A minibinder against TsaE: what each replacement did at the interface

The target here was TsaE from Cyanophyceae, an ATPase that takes part in the bacterial pathway for the tRNA modification called threonylcarbamoyladenosine. The chain used may be a single domain of that protein. The binder was a minibinder of 67 residues.

Target sequence: MTSSLWLPNLQATQALGVTLGETLSPGTVILLTGDLGSGKTTLIQSLGQGLGITDVIVSPTFTLIQEYPEGRVPLYHFDLYRLTPPEVAELHPELYWQGTEIPLGIVAIEWPEQLSQWPSDYLQLRLSHRDNGRQLDWHHQGKGNIPPPLLSL
Starting binder sequence: RRRRVVMYPPGLPEDPNGRPLIVVARPRPDAPDADPDDFRPADYDFAGPPLPSLSDVAEARRRLRRQ

Backbone model:
Amino acid sequence: MTSSLWLPNLQATQALGVTLGETLSPGTVILLTGDLGSGKTTLIQSLGQGLGITDVIVSPTFTLIQEYPEGRVPLYHFDLYRLTPPEVAELHPELYWQGTEIPLGIVAIEWPEQLSQWPSDYLQLRLSHRDNGRQLDWHHQGKGNIPPPLLSL
Amino acid sequence: RRRRVVMYPPGLPEDPNGRPLIVVARPRPDAPDADPDDFRPADYDFAGPPLPSLSDVAEARRRLRRQ
């Protein structure tokens, strides 16, 4: 099911991110889409804040995966912009949500269209410009009981 | 507490065929916060030599995680 939320300003985007960080269960996969400047990095920074991460959360153009072991549960941040789907498959991103070798945490994936295989359970967030703020379109897929605040609102 | 980074670093040595190499690293604790557009090798502790393929990254991440 697709639903929408209005984010009138930066503070609204930040408040959403913090709430998600405080409430999302380990094993959650967030697929984050939106144009350049749509607020994706702000949302991830606020997600980290809600997790209690004090390390610097940045998205340099040269990074592919950043693992933040600090906080309530780990944060695994992927930026797949520079990779093709076959290259992404070689990274074995599924290890981050299978719960076997890598401790479960929150996976946040920018440019998820480069994934060759999407997880069976995911929260897709699409940020876009609208008027003086942002629109968030979200979709939850899978059997998991992942009650992000947006899905229960 | 240090984040682990898998990256495609600009300006590092390429293999003899010009293919880009992948590194696994942690930011050094005394390095300043990185400029998101400026890679400086001196700011990182590397897990080992640059990797020729992305498929080698999982093992390199396991080694870095144990540290």

The site had three parts. One was a run of target strand, L64 to Y68, with F62 and T63 just before it. Another was a group of loop residues that included D55, V56, V58, P60 and P69. The third was a helical patch, E87, E90, L91, L95 and Y96, with E101 and I102 in the loop beyond. The site was therefore mixed: greasy side chains such as F62, L64 and L91 sat among acids such as D55, E67, E90 and E101.

The starting binder met the site with two elements. Its first strand, R4 to M7, and the loop residues around it lay along the target strand, with backbone hydrogen bonds from R4, V6 and Y8. Its first helix, carrying L54, R61, R62 and R65, faced the helical patch. Everything that follows, poses and rankings alike, came out of a structure prediction model, and nobody measured binding. Each design was built from the incumbent, meaning the top-ranked binder so far, and compared with it.

We began in the loop at the start of the binder with R1E/R3E, and this design scored below the incumbent, which stayed. R3 had been busy: it formed a salt bridge with target D55, and its side chain hydrogen-bonded to Q66 and to the backbone of V56. R1 made only light contact. With both glutamates in, neither residue was placed with confidence. Acids facing D55 and E70 were probably repelled.

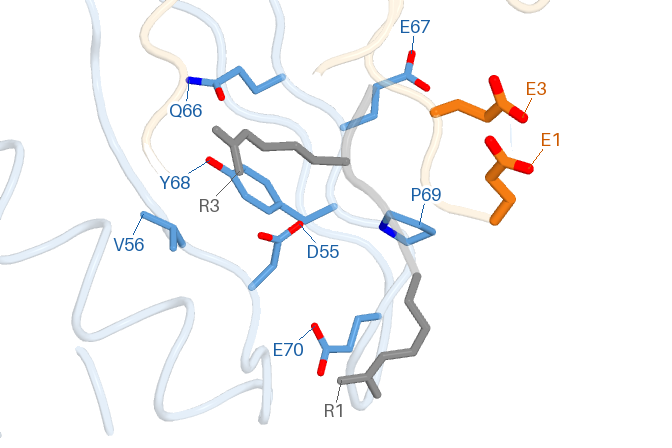
R1E/R3E laid onto the earlier design's pose, with the old side chains in gray, the new ones in orange and target residues D55, V56, Q66, E67, Y68, P69 and E70 in blue. The close-ups each come from a single predicted structure, whose polar contacts are dashed; some don't hold up in repeat predictions, and the text doesn't count them.

R3E was then made alone, and it too ranked below the incumbent. Since R1 was untouched, the change at position 3 was enough to lower the ranking. The arginine's salt bridge with D55 was gone from the confident contacts, and a negative side chain beside that aspartate likely suited the spot poorly.

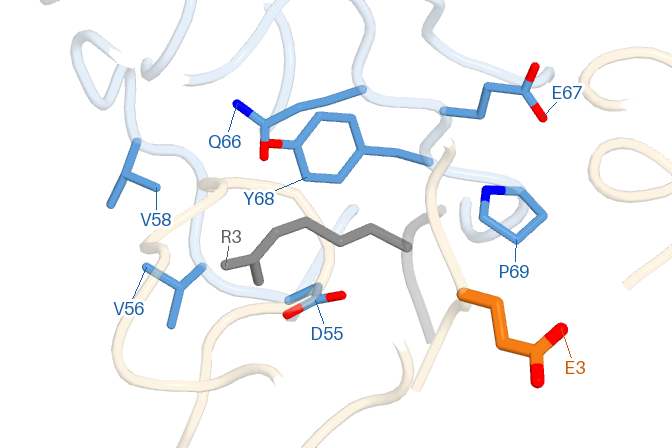
R3E laid onto the earlier design's pose, near target residues D55, V56, V58, Q66, E67, Y68 and P69.

In the F39V design the replacement sat in a binder loop, and the predicted affinity fell. F39 had rested against target F62, ring near ring. The model could not settle V39 there. Valine is smaller and has no aromatic ring, so it probably covered F62 less well. The incumbent stayed.

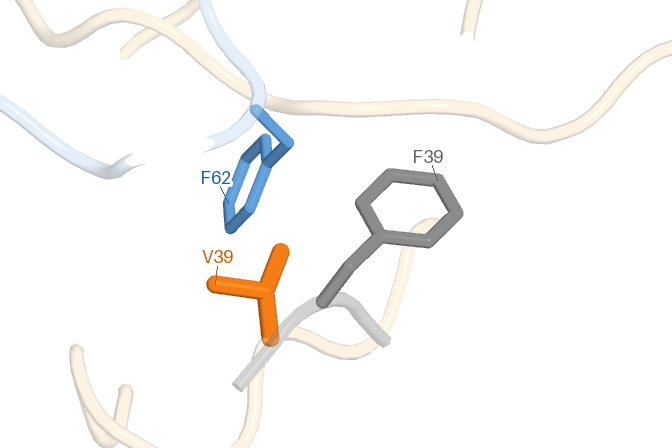
F39V laid onto the earlier design's pose, beside target F62.

V5S changed the first strand, and the modelled interface deteriorated. V5 had lain against target T63 and Q66, and S5 had no dependable contact with either. Serine is smaller and polar, and it probably gave up hydrophobic contact that valine had supplied. The incumbent was kept.

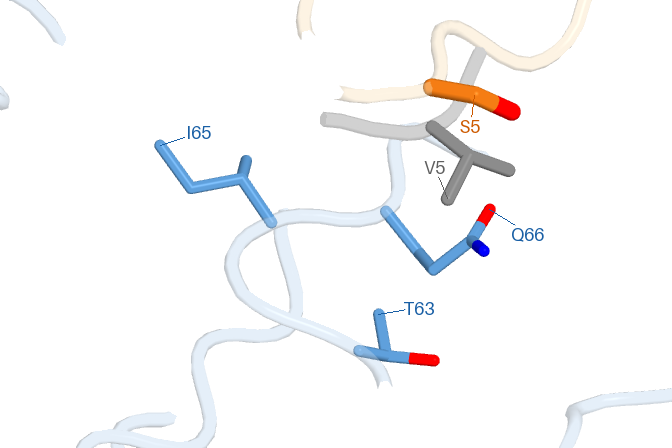
V5S on the binder's first strand, with target residues T63, I65 and Q66.

M7L, two residues along the same strand, also scored below the incumbent. M7 had touched target F62 and T63, while L7 was not confidently positioned. Both side chains are hydrophobic and similar in size, so the contacts do not really explain the drop. Methionine's longer, unbranched chain may have fitted better.

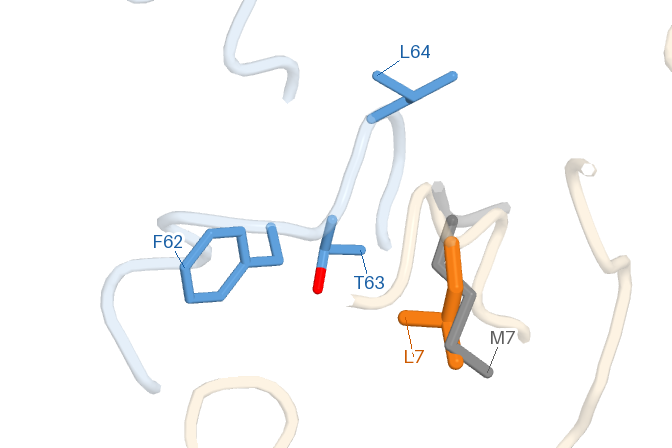
M7L on the first strand, with target residues F62, T63 and L64.

A58S, on the binder's first helix, left the predicted affinity about where it was, and the incumbent was retained. A58 had only grazed target L95, and S58 only grazed E101. A small side chain had replaced another small one at a spot with little contact to lose.

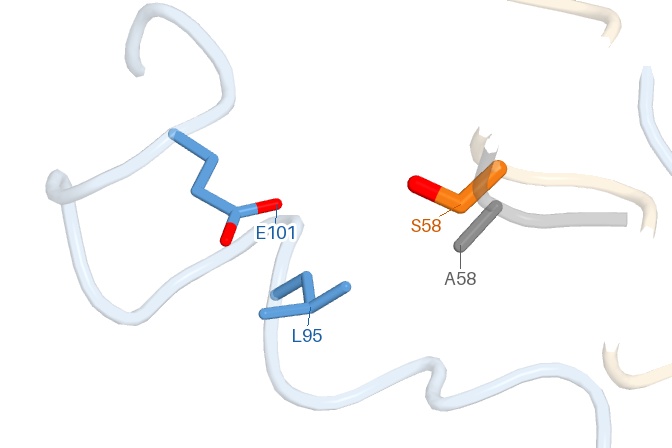
A58S on the first helix, with target residues L95 and E101.

L54F, near the start of that helix, lowered the predicted affinity. L54 had nestled against target E87, E90 and L91, and F54 found no reliable place among them. Phenylalanine is bulkier than leucine, and the pocket between these residues may not have had room for the ring. The incumbent stayed.

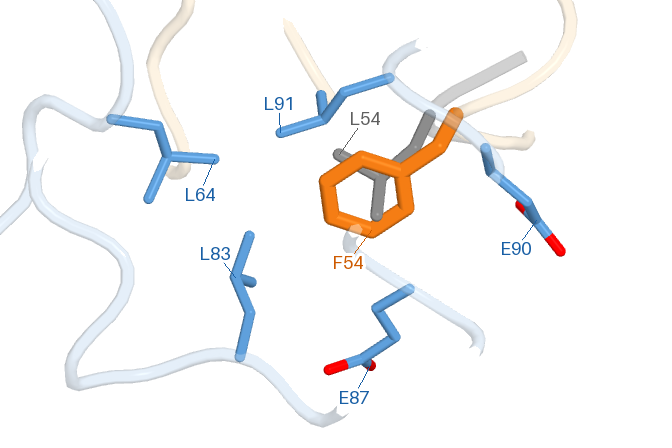
L54F at the start of the helix, with target residues L64, L83, E87, E90 and L91.

R3Y/Y8I altered two loop positions, one on either side of the first strand, and together they were expected to hurt binding. R3 again stood to lose its salt bridge with D55. Y8 had hydrogen-bonded to F62 through its backbone and rested against L64 and R82. Neither new residue was placed with confidence. Tyrosine cannot replace arginine's positive charge, but the design does not show which replacement did the damage. The incumbent stood.

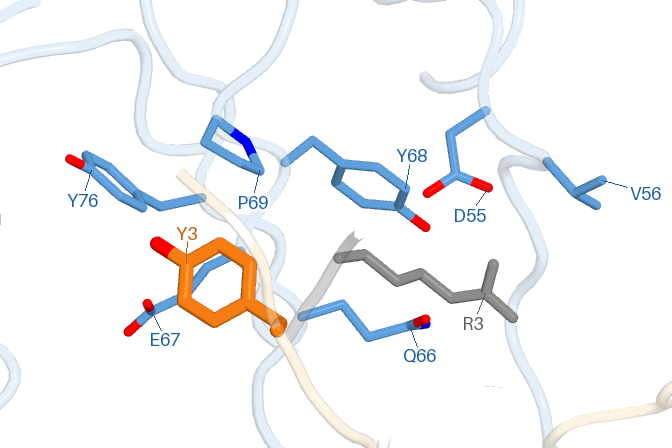
R3Y laid onto the earlier design's pose, with target residues D55, V56, Q66, E67, Y68, P69 and Y76.

D33Q/S55F paired a loop position with a helix position, and the design scored level with the incumbent, which was kept. D33 had leaned on target V56, and Q33 touched it more lightly. Position 55 brushed E90 both before and after. Neither residue had been doing much, which fits the flat result.

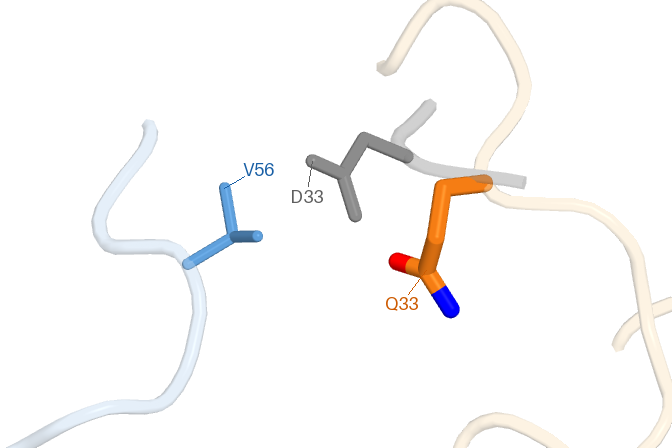
D33Q in the binder loop, beside target V56.

Y44L, on the binder's third strand, ranked below the incumbent. This was harder to read, because Y44 had made only slight contact with target F62. L44 was not placed reliably. So little contact does not account for the drop. The tyrosine may have mattered inside the binder itself, but the contacts cannot show that.

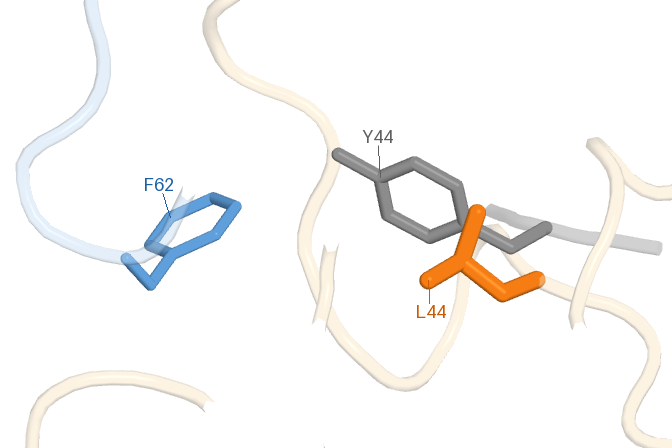
Y44L laid onto the earlier design's pose, beside target F62.

R61L, on the first helix, scored far above the incumbent and took its place. On paper the replacement gave something up: R61 had hydrogen-bonded to target Y96, and L61 only skimmed I65, E67 and Y96. But R65, one helical turn further on, now made a hydrogen bond to Y96 and rested against I102. A likely reading is that the shorter, uncharged leucine left Y96 free for R65.

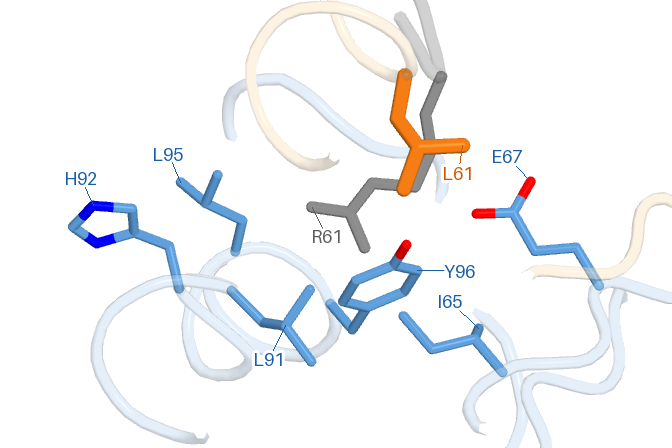
R61L on the first helix, with target residues I65, E67, L91, H92, L95 and Y96.

Y8I/A34P was built on that new incumbent, and the modelled interface improved again, by a plain margin, so this pair was carried forward. I8 kept the backbone hydrogen bond with target F62 and the contact with L64, though it let go of R82. P34 rested more fully on V58 than A34 had. Proline is larger than alanine and also stiffens a loop, which may have helped. The two replacements came together, so the gain cannot be divided between them.

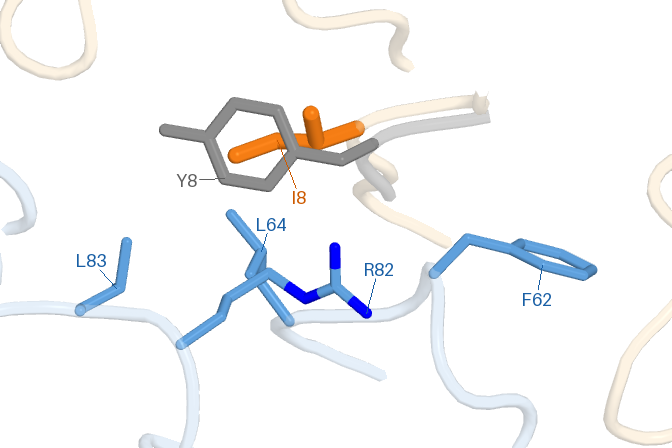
Y8I in the loop after the first strand, with target residues F62, L64, R82 and L83.

Y44R/R62L scored far below the incumbent, which now carried L61, I8 and P34. R62 had formed a salt bridge with target E101, and leucine has no charge with which to do that. Y44 had contributed only a light touch on F62. Neither new side chain was placed with confidence. Losing the charge pair probably hurt, but Y44L had already ranked poorly alone, so the blame remains shared.

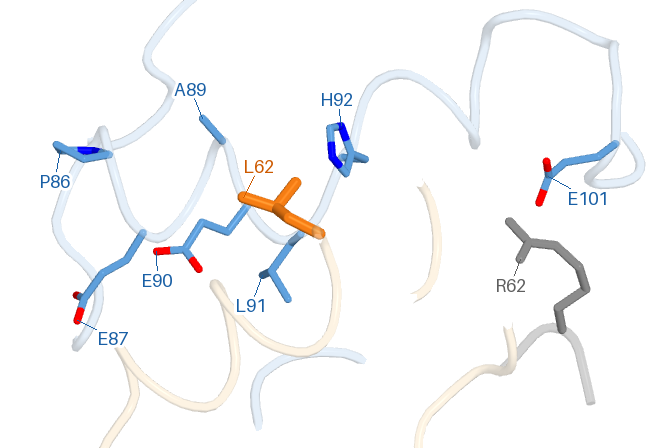
R62L laid onto the earlier design's pose, with target residues P86, E87, A89, E90, L91, H92 and E101.

R2W/D35R changed two loop residues and finished about even with the incumbent, which was retained. R2 had only brushed D55 and P69; W2 hydrogen-bonded to D55 through its backbone, while neighboring R1 lost its contact with P69. R35 made the same faint contacts with P60 and F62 as D35 had. A small gain and a small loss may simply have balanced.

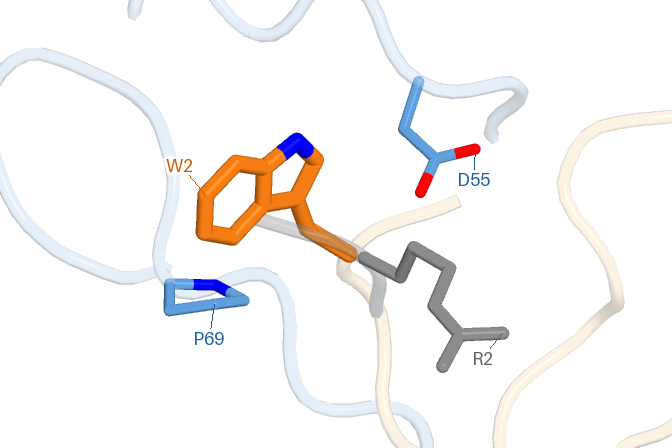
R2W near the start of the binder, with target residues D55 and P69.

D33M, made alone, gave no real change in predicted affinity, and the incumbent stayed. M33 rested against target V56 just as D33 had, though R4 lost its packing against E67. An acid and a greasy side chain had now served about equally well here, which suggests that contact with V56 asked for little specific chemistry.

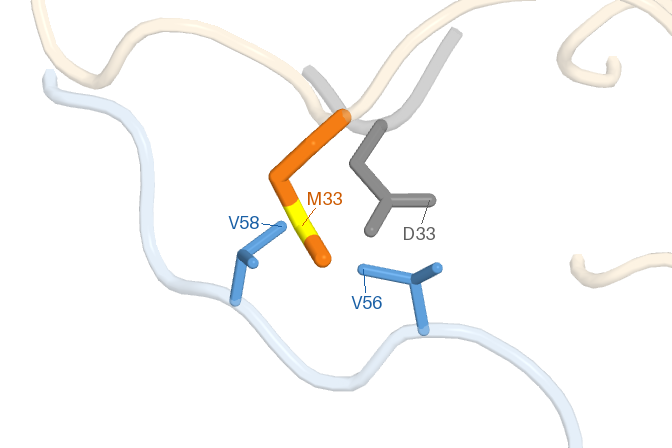
D33M in the binder loop, with target residues V56 and V58.

V6I/L61R scored far below the incumbent. I6 kept its backbone hydrogen bonds with target L64 and I65, and its packing on I65, but lost its packing on L64. R61 regained contact with Y96 and added a salt bridge with E67. Meanwhile R65 lost both its own salt bridge with E67 and its hydrogen bond to Y96. Two arginines probably competed for the same partners. That agrees with R61L, although V6I was never tested apart. The incumbent stayed.

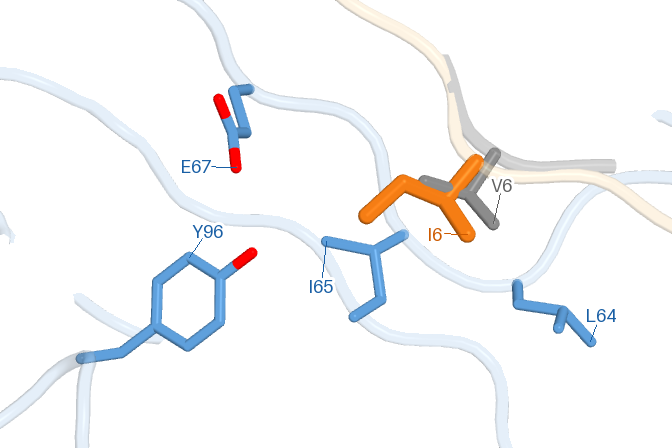
V6I on the first strand, with target residues L64, I65, E67 and Y96.

D33I/R65V was also predicted to bind much more weakly than the incumbent, which held its place. I33 still sat against target V56. V65 kept its contact with I102 but had neither the salt bridge with E67 nor the hydrogen bond to Y96. New contacts from A58 and R62 to the helical patch and E101 did not make up for this. Valine's lack of charge is the likeliest cause, though D33I came along with it.

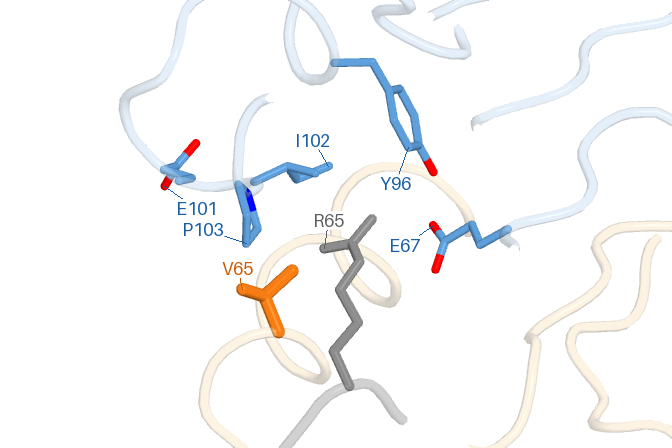
R65V on the first helix, with target residues E67, Y96, E101, I102 and P103.

R1K/R3I returned to the opening loop and left the ranking essentially unchanged, so the incumbent stayed. K1 still rested on target P69 but lost the side-chain hydrogen bond to its backbone. I3 gave up the salt bridge with D55 and the hydrogen bond to Q66, yet kept its contact with D55 and Y68. That remaining contact may have been enough.

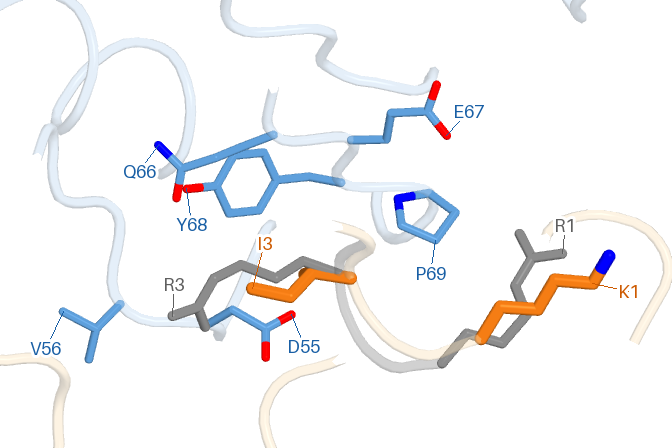
R1K/R3I in the opening loop, with target residues D55, V56, Q66, E67, Y68 and P69.

The overall best was therefore the starting binder with R61L, Y8I and A34P, and it ranked far above the start, with a confidently modelled interface.

Final binder sequence: RRRRVVMIPPGLPEDPNGRPLIVVARPRPDAPDPDPDDFRPADYDFAGPPLPSLSDVAEALRRLRRQ

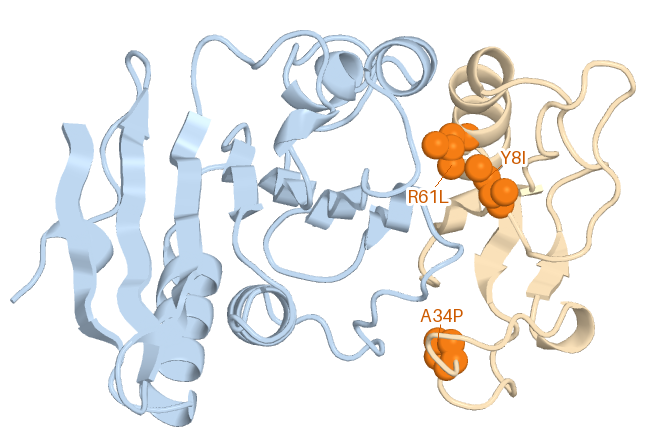
The whole final complex, with the target in pale blue, the binder in pale orange and the side chains that differ from the start as orange spheres.

So what did this target want from a binder, as far as the predictions go? Along the target strand, they favored hydrophobic side chains at binder positions 5 and 7. Valine held up better than serine at 5, and methionine better than leucine at 7. V6 and I8 sat in the same stretch, pairing with the target through their backbones, but isoleucine at either position was only ever tried alongside another replacement. For covering F62, the predictions favored phenylalanine over valine at position 39.

On the helix, they favored leucine at 54, against E87, E90 and L91, over the bulkier phenylalanine. The strongest lesson was at 61, where leucine was much preferred to arginine, apparently because it left E67 and Y96 to R65. Arginine looked valuable at 65, and at 62, where it faced E101, but both were replaced only in pairs, so that advice is provisional. Y44 was also worth keeping, for reasons the contacts do not show.

At position 3, facing D55, the predictions disfavored glutamate. Arginine served, and isoleucine did about as well when lysine sat at position 1. Position 33 was forgiving: methionine matched aspartate there. Proline at 34 arrived in a favorable pair, so its own share is unknown.

What the predictions advise against, then, is acid next to D55, polar or undersized side chains against the greasy strand and F62, and a second arginine crowding the one that reaches E67 and Y96.